The target was a DUF551 domain-containing protein.

Target sequence: MIHEARHKMSDGFGIDWISVDERLPESKEGQWSKDVIALSDSGDVFKLAFMGGYWQRTQAFIDSGATKVTHWMPLIYPDD

Starting nanobody, numbered sequentially along the chain: EVQLVESGGGLVQAGGSLRLSCVASGIILEGRALAWYRQPPGNERDWVATIYRRSTVYADSVKGRFTVSRDNAKNTLYLQMNSLEPEDTATYYCWDWRSRIWGQGTLVTVSS

Predicted starting complex, target first:
Amino acid sequence: MIHEARHKMSDGFGIDWISVDERLPESKEGQWSKDVIALSDSGDVFKLAFMGGYWQRTQAFIDSGATKVTHWMPLIYPDD
Amino acid sequence: EVQLVESGGGLVQAGGSLRLSCVASGIILEGRALAWYRQPPGNERDWVATIYRRSTVYADSVKGRFTVSRDNAKNTLYLQMNSLEPEDTATYYCWDWRSRIWGQGTLVTVSS
Repeated sequence: MIHEARHKMSDGFGIDWISVDERLPESKEGQWSKDVIALSDSGDVFKLAFMGGYWQRTQAFIDSGATKVTHWMPLIYPDD
Repeated sequence: EVQLVESGGGLVQAGGSLRLSCVASGIILEGRALAWYRQPPGNERDWVATIYRRSTVYADSVKGRFTVSRDNAKNTLYLQMNSLEPEDTATYYCWDWRSRIWGQGTLVTVSS
């Protein structure tokens, strides 16, 4: 199946969710990104960071049965 | 006009409970990613919890004590706070990611 992420409007995802196929959280080489809210293939949300092609695998993520992150959104911090 | 209005804050003793409400107008909350944040006096605003559909995620400091829920018929987001501690003292805000709107906040003061 050629990547139907293009149906974002029809899938109910608004412009607030960022697809991992479009953009990943900013991180410097060898450093974790700022924490983000990540949406997994299981439909659950997590607070995770990203580094060098890898999403943090917290125990909650593992226990949920999730296998990958599909979308994310940044946490909002005033004055950042 | 789109508005989020928080209420339910007040003075409570440690170990007590409060339920905060965030009532929305001008938008429909169902299906949105919604969050609670809090700002302790003299400190930066901190993330508390996010709800999306049937899934919620909590900051470690509130996990097991706070519960987020949504009543779609009332277009209202709730934060049930149990086992309150003095460090929970803050102004609490709700946030809608899609509209990028904060409410005005509701003050919770937890005394020991």

Every structure and outcome here was predicted by computation, and none was measured.

The first design was Y52F+R53L+T56S, all in the binder's CDR2. Tyr52 had packed against the target's Trp17, Leu39 and Val45, Thr56 had grazed Val45, and Arg53 had no stable contact. The variant was predicted to lose affinity, so the starting nanobody remained the incumbent. No reliable complex emerged, and the loss could not be assigned to any one replacement.

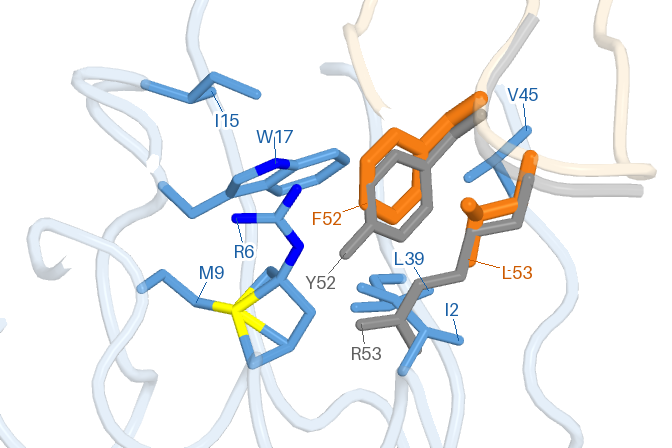
Y52F and R53L near target Trp17, Leu39 and Val45, with old side chains in gray, new ones in orange and target residues in blue. Only one of the repeated predictions is pictured each time, with dashes for its possible hydrogen bonds; the discussion ignores those that don't recur across predictions.

R98A shortened a CDR3 arginine that had rested against the target's Asp16. With R98A, predicted affinity stayed about where it was, and the incumbent was kept. Alanine only brushed target Ile15 and Asp16, while the binder's Tyr52 gained a hydrogen bond to the backbone of target Gly12. Either the arginine contributed little in this pose or the new bond compensated.

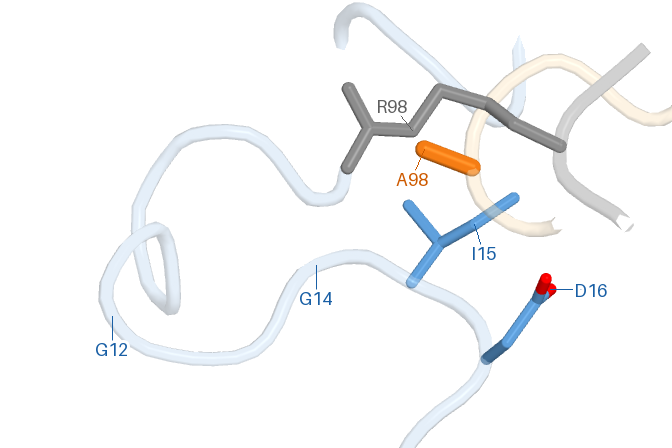
R98A beside target Ile15 and Asp16.

Y52H+V57T+R98Y altered Tyr52 and Arg98 along with CDR2's Val57, which had lain across the target's strand residues Val45, Phe46 and Lys47. In this variant, the binder's modelled hold was much weaker. Its placement was uncertain. Making two packing residues more polar may have hurt, though the three effects could not be separated.

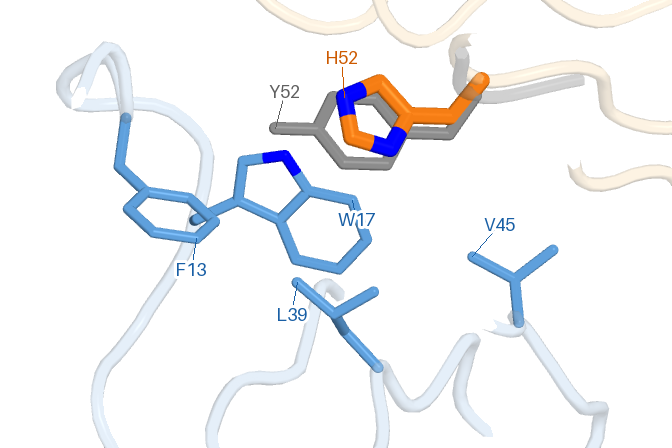
Y52H, laid onto the earlier pose, near target Trp17, Leu39 and Val45.

A33M+S55P+V57L changed Val57 and two small residues. Ala33 in CDR1 had touched the target's Met73, and Ser55 in CDR2 had sat against target Asp44 while hydrogen-bonding to the backbone of Val45. The combination was predicted to be very unfavorable for binding. It gave no dependable pose. Proline cannot donate a hydrogen bond, and the other replacements added bulk, so several causes were plausible.

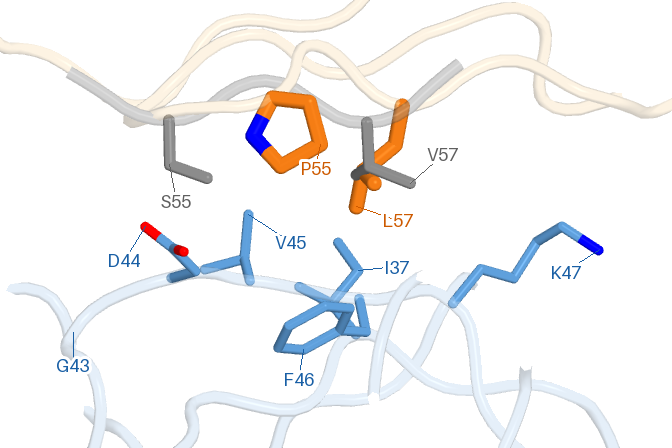
V57L and S55P near target Asp44, Val45, Phe46 and Lys47.

S55V replaced only the serine bonded to the target's Val45 backbone. The S55V variant lost much of its predicted affinity and could not be placed with confidence. Valine has a branched, nonpolar side chain, which probably could not preserve serine's polar fit against the target strand.

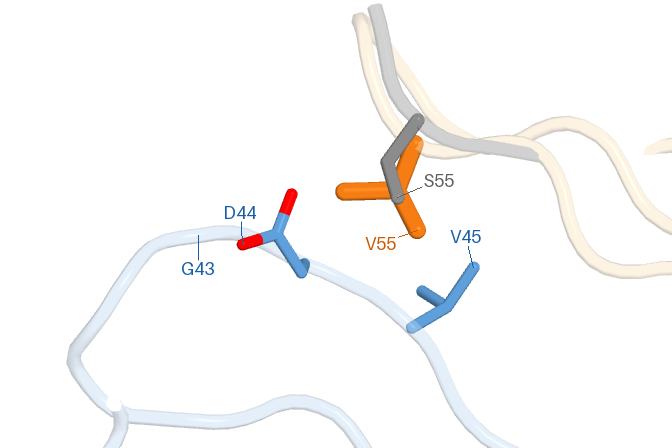
S55V, laid onto the earlier pose, beside target Gly43, Asp44 and Val45.

S55Y put an aromatic ring at the same site beside target Asp44 and Val45. With S55Y, computed affinity fell steeply, and no credible complex formed. Tyrosine retains a hydroxyl but carries it much farther from the main chain, so it was unlikely to reproduce serine's geometry.

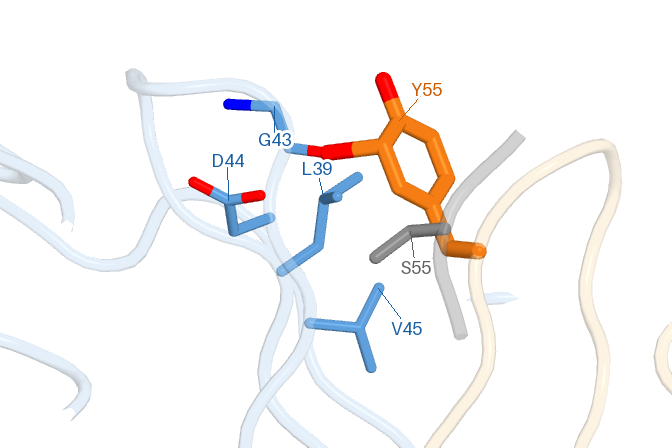
S55Y near target Leu39, Asp44 and Val45.

A33S+S55L+R98W changed the binder's contacts with target Met73, with Asp44 and Val45, and with Asp16, respectively. The variant's predicted hold was far weaker, and its pose was unresolved. Losing Ser55 might have sufficed, given the earlier single replacements, so this said little about the other two.

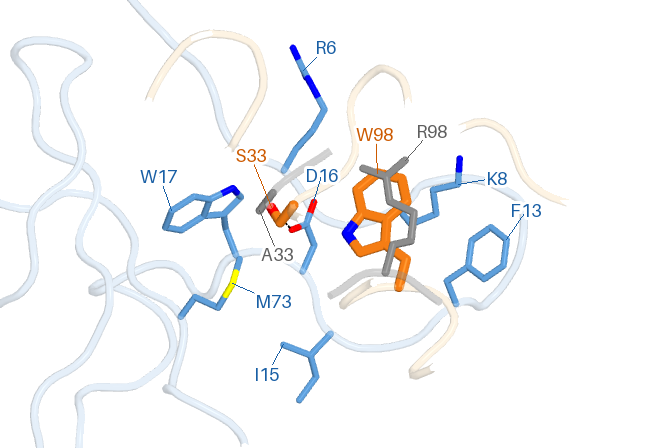
R98W and A33S near target Asp16, Trp17 and Met73.

V57L added one carbon to the valine lying on target Val45, Phe46 and Lys47. V57L was computed to be strongly unfavorable for binding, leaving no trustworthy pose. Both residues are hydrophobic, which suggested that this strand surface needed valine's compact, beta-branched shape as well.

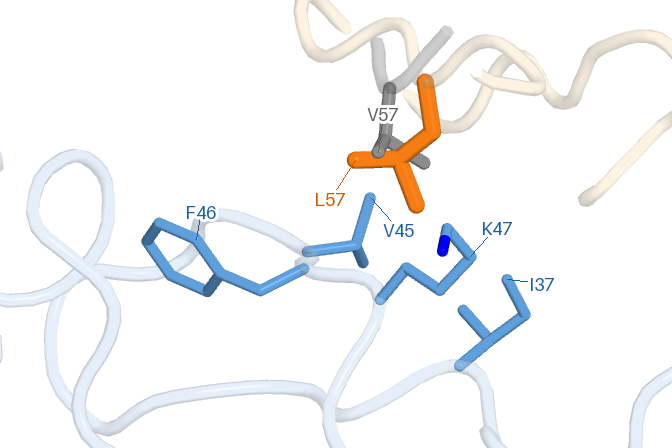
V57L against target Ile37, Val45, Phe46 and Lys47.

I28T+E30R+W97R combined two CDR1 positions that had no lasting target contact with CDR3's Trp97, which had covered target Met73, Pro74, Leu75 and Ile76. The variant gained predicted affinity and became the incumbent. Arg97 kept the packing on Met73 and Pro74 and hydrogen-bonded to the backbone of target Asp16, while the binder's Ala33 picked up target Trp17. Thr28 and Arg30 stayed out of contact. Arginine's long stem and polar tip may have suited this mixed surface, and the added positive charge may have complemented the acidic target, but no replacement could be credited alone.

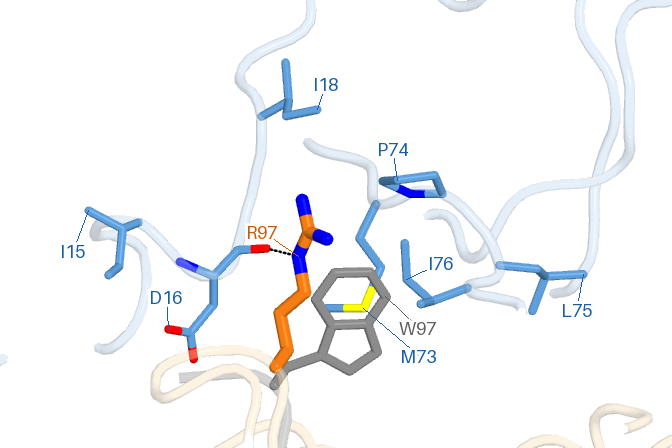
W97R near target Asp16, Met73, Pro74, Leu75 and Ile76.

S55G, made on the new incumbent, removed the serine side chain beside target Asp44 and Val45. With S55G, modelled affinity dropped sharply, and the binder found no convincing position. Since glycine adds no bulk, crowding could not explain every loss here. Serine probably supplied a needed polar contact or steadied the loop.

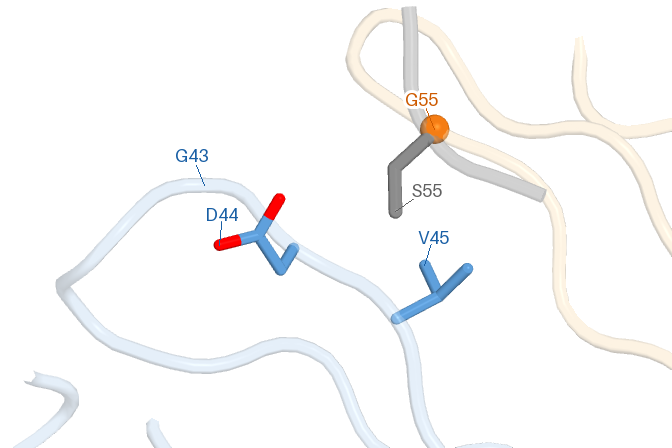
S55G, laid onto the earlier pose, beside target Gly43, Asp44 and Val45.

R53Y replaced a CDR2 arginine with no persistent target contact. In the R53Y variant, the predicted hold was much weaker and the pose unreliable. The contacts did not explain this, although an effect on loop shape or overall charge was possible.

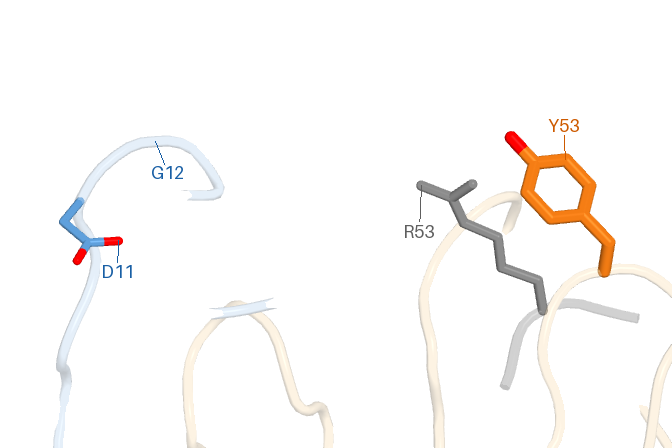
R53Y near target Asp11 and Gly12.

W95N exchanged a CDR3 tryptophan, which had packed on target Ile76, for a small polar residue. W95N was predicted to be highly favorable for binding, and this design became the incumbent. Asn95 itself made no steady contact, but the binder shifted. Its Arg97 formed a salt bridge with target Asp80, and its framework Tyr37 moved a hydrogen bond from the backbone of target Ile76 to that of Leu75. Binder Ala33 and Arg45 left target Met73 and Pro78, respectively. Removing the bulky ring apparently let CDR3 settle against the target's acidic C-terminal tail.

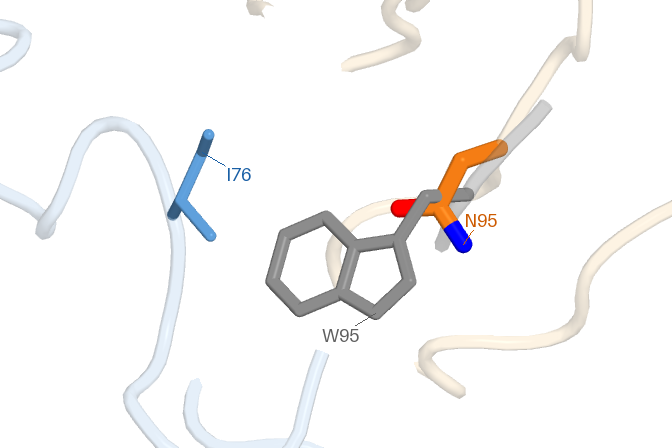
W95N beside target Ile76.

R97W restored tryptophan where the incumbent's arginine had packed on target Met73 and Tyr77 and paired with Asp80. The R97W variant suffered a large predicted loss of affinity. In a shifted pose, the ring touched target Asp16, Met73, Pro74, Ile76 and Pro78, but the salt bridge was gone, and the binder's Trp102 moved from Asp80 to Tyr77. This isolated arginine's value alongside Asn95, where charge pairing seemed to matter more than broad packing.

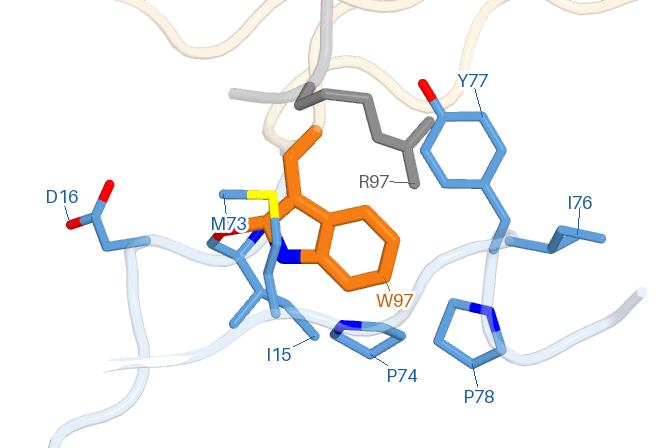
R97W near target Asp16, Met73, Pro74, Ile76 and Pro78.

T50V+V57L+S99Y changed CDR2's Thr50, which had touched target Ile37, Val57 on the Val45 to Lys47 strand, and CDR3's Ser99, which had no regular contact. With these replacements, computed affinity fell a long way. Val50 still met Ile37, Leu57 now reached it too, and Tyr99 made no stable contact. The binder shifted, and although its Asn95 gained a hydrogen bond to target Tyr77, its Trp47 lost Ile37 and its Arg97 and Trp102 lost Asp80. Leucine may have displaced the binder, consistent with V57L alone, but the other replacements could have contributed.

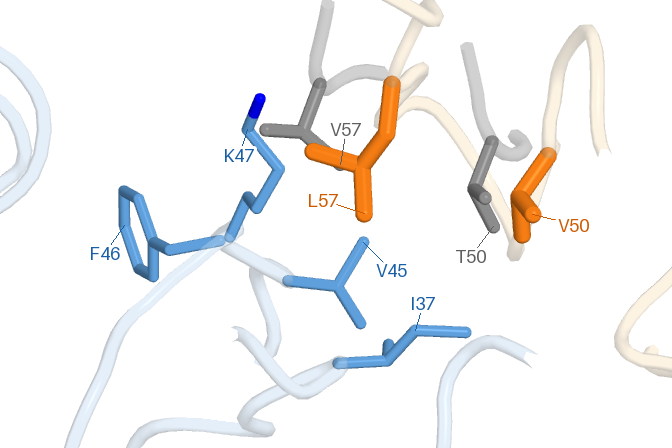
V57L and T50V near target Ile37, Val45, Phe46 and Lys47.

R54Q removed the charge from a CDR2 residue that had no steady partner on the target. In the R54Q variant, the modelled hold was essentially unchanged, and the incumbent stayed. Glutamine also made no lasting contact, suggesting that this position had little part in the interface.

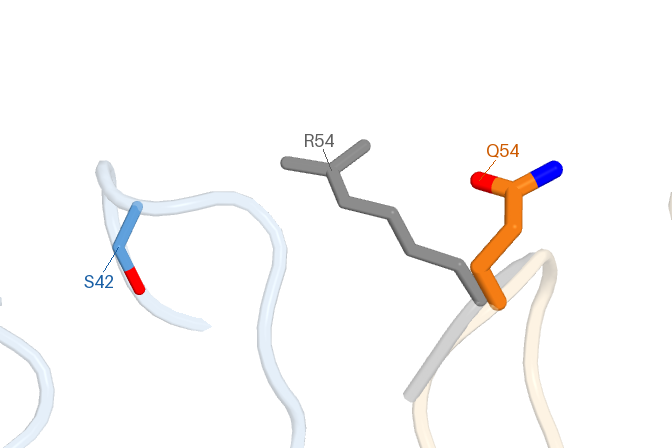
R54Q near target Ser42.

Y52H by itself replaced the ring packed against target Trp17, Leu39 and Val45. Y52H was predicted to be very unfavorable for binding, and no confident placement resulted. The smaller, more polar histidine probably covered this hydrophobic patch poorly, which could also account for the earlier loss with Y52H+V57T+R98Y.

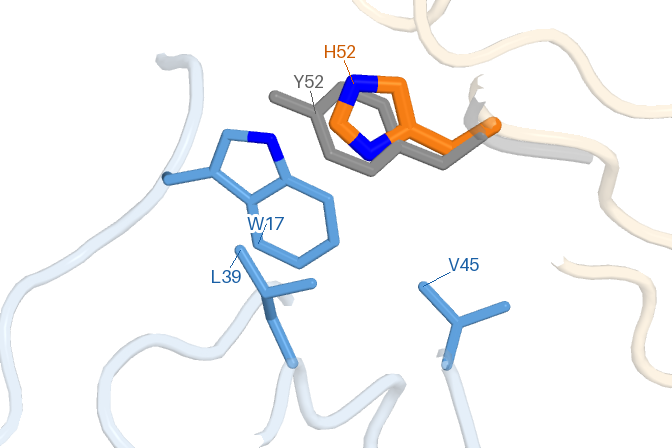
Y52H, laid onto the earlier pose, near target Trp17, Leu39 and Val45.

S55Q offered a longer polar side chain where serine had touched target Asp44 and bonded to the Val45 backbone. The S55Q variant was computed to lose a great deal of affinity. Glutamine packed on Asp44 and hydrogen-bonded to it, but the Val45 bond disappeared, the pose shifted, and the binder's Tyr37 lost its packing on target Ile76. The new bond evidently could not substitute for serine's close fit to the backbone.

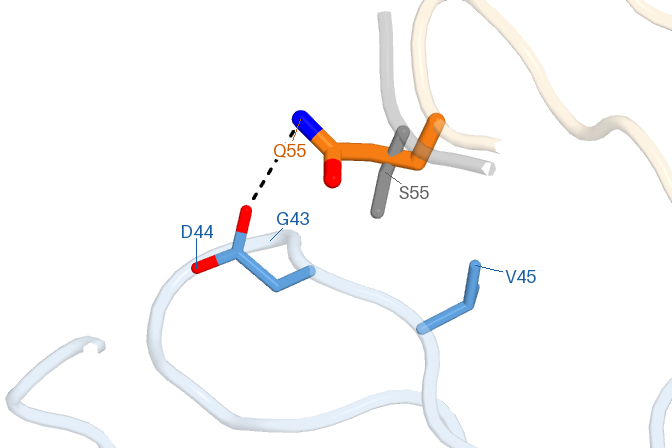
S55Q beside target Gly43, Asp44 and Val45.

V57D+R98Y+R100Y replaced Val57 on the target strand and two CDR3 arginines. In the incumbent, Arg98 had formed a salt bridge with target Asp16, while Arg100 had packed on Tyr77 and paired with Asp79 and Asp80. With these replacements, predicted affinity fell heavily, and no reliable pose remained. Putting a charge at a hydrophobic contact and removing the salt bridges were both likely costs, though their shares were unknown.

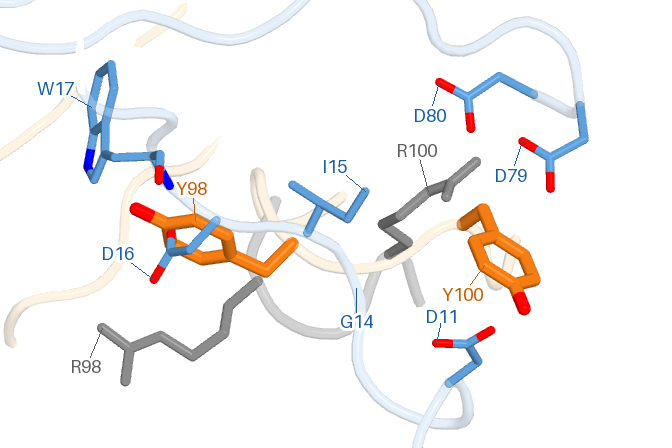
R100Y and R98Y, laid onto the earlier pose, near target Asp16, Asp79 and Asp80.

The best design overall carried I28T+E30R+W95N+W97R. It was predicted to bind far better than the starting nanobody, with a confidently modelled interface.

Final sequence: EVQLVESGGGLVQAGGSLRLSCVASGITLRGRALAWYRQPPGNERDWVATIYRRSTVYADSVKGRFTVSRDNAKNTLYLQMNSLEPEDTATYYCNDRRSRIWGQGTLVTVSS

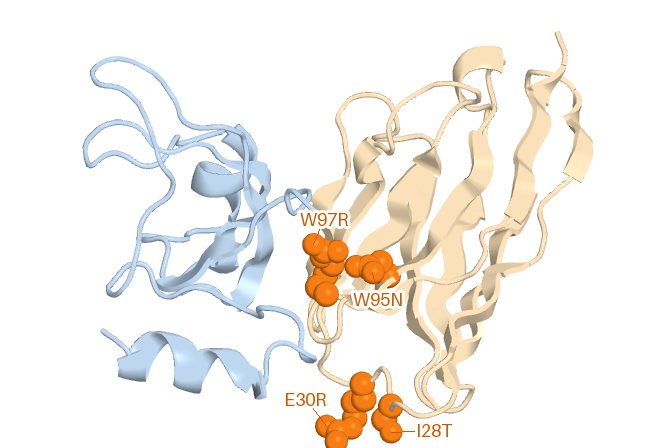
The final complex, with the target in pale blue, the binder in pale orange and side chains that differ from the start as orange spheres.

Against the target's strands, the predictions favored preserving the binder's CDR2 fit: a large aromatic Tyr52 on target Trp17, Leu39 and Val45, a short polar Ser55 at the Val45 backbone, and a compact hydrophobic Val57 across Val45 to Lys47. Binder Trp47 and Thr50 covered target Ile37, and Tyr37 held Leu75 and Ile76, although none of these three was tested alone.

Against the target's acidic loops, the predictions favored a positively charged CDR3, with Arg97 pairing with target Asp80, Arg100 with Asp79 and Asp80, and Arg98 with Asp16. The evidence was firmest for Arg97, since Arg100 was never changed alone and Arg98 had been dispensable in the starting pose. A small residue at binder position 95, here asparagine, seemed to make room for this arrangement, with framework Trp102 also resting on target Asp80.

The predictions argued against tryptophan at binder positions 95 and 97, histidine at 52, leucine at 57 and every tested alternative to Ser55. They also disfavored tyrosine at 53, even though the arginine there had no steady contact with the target.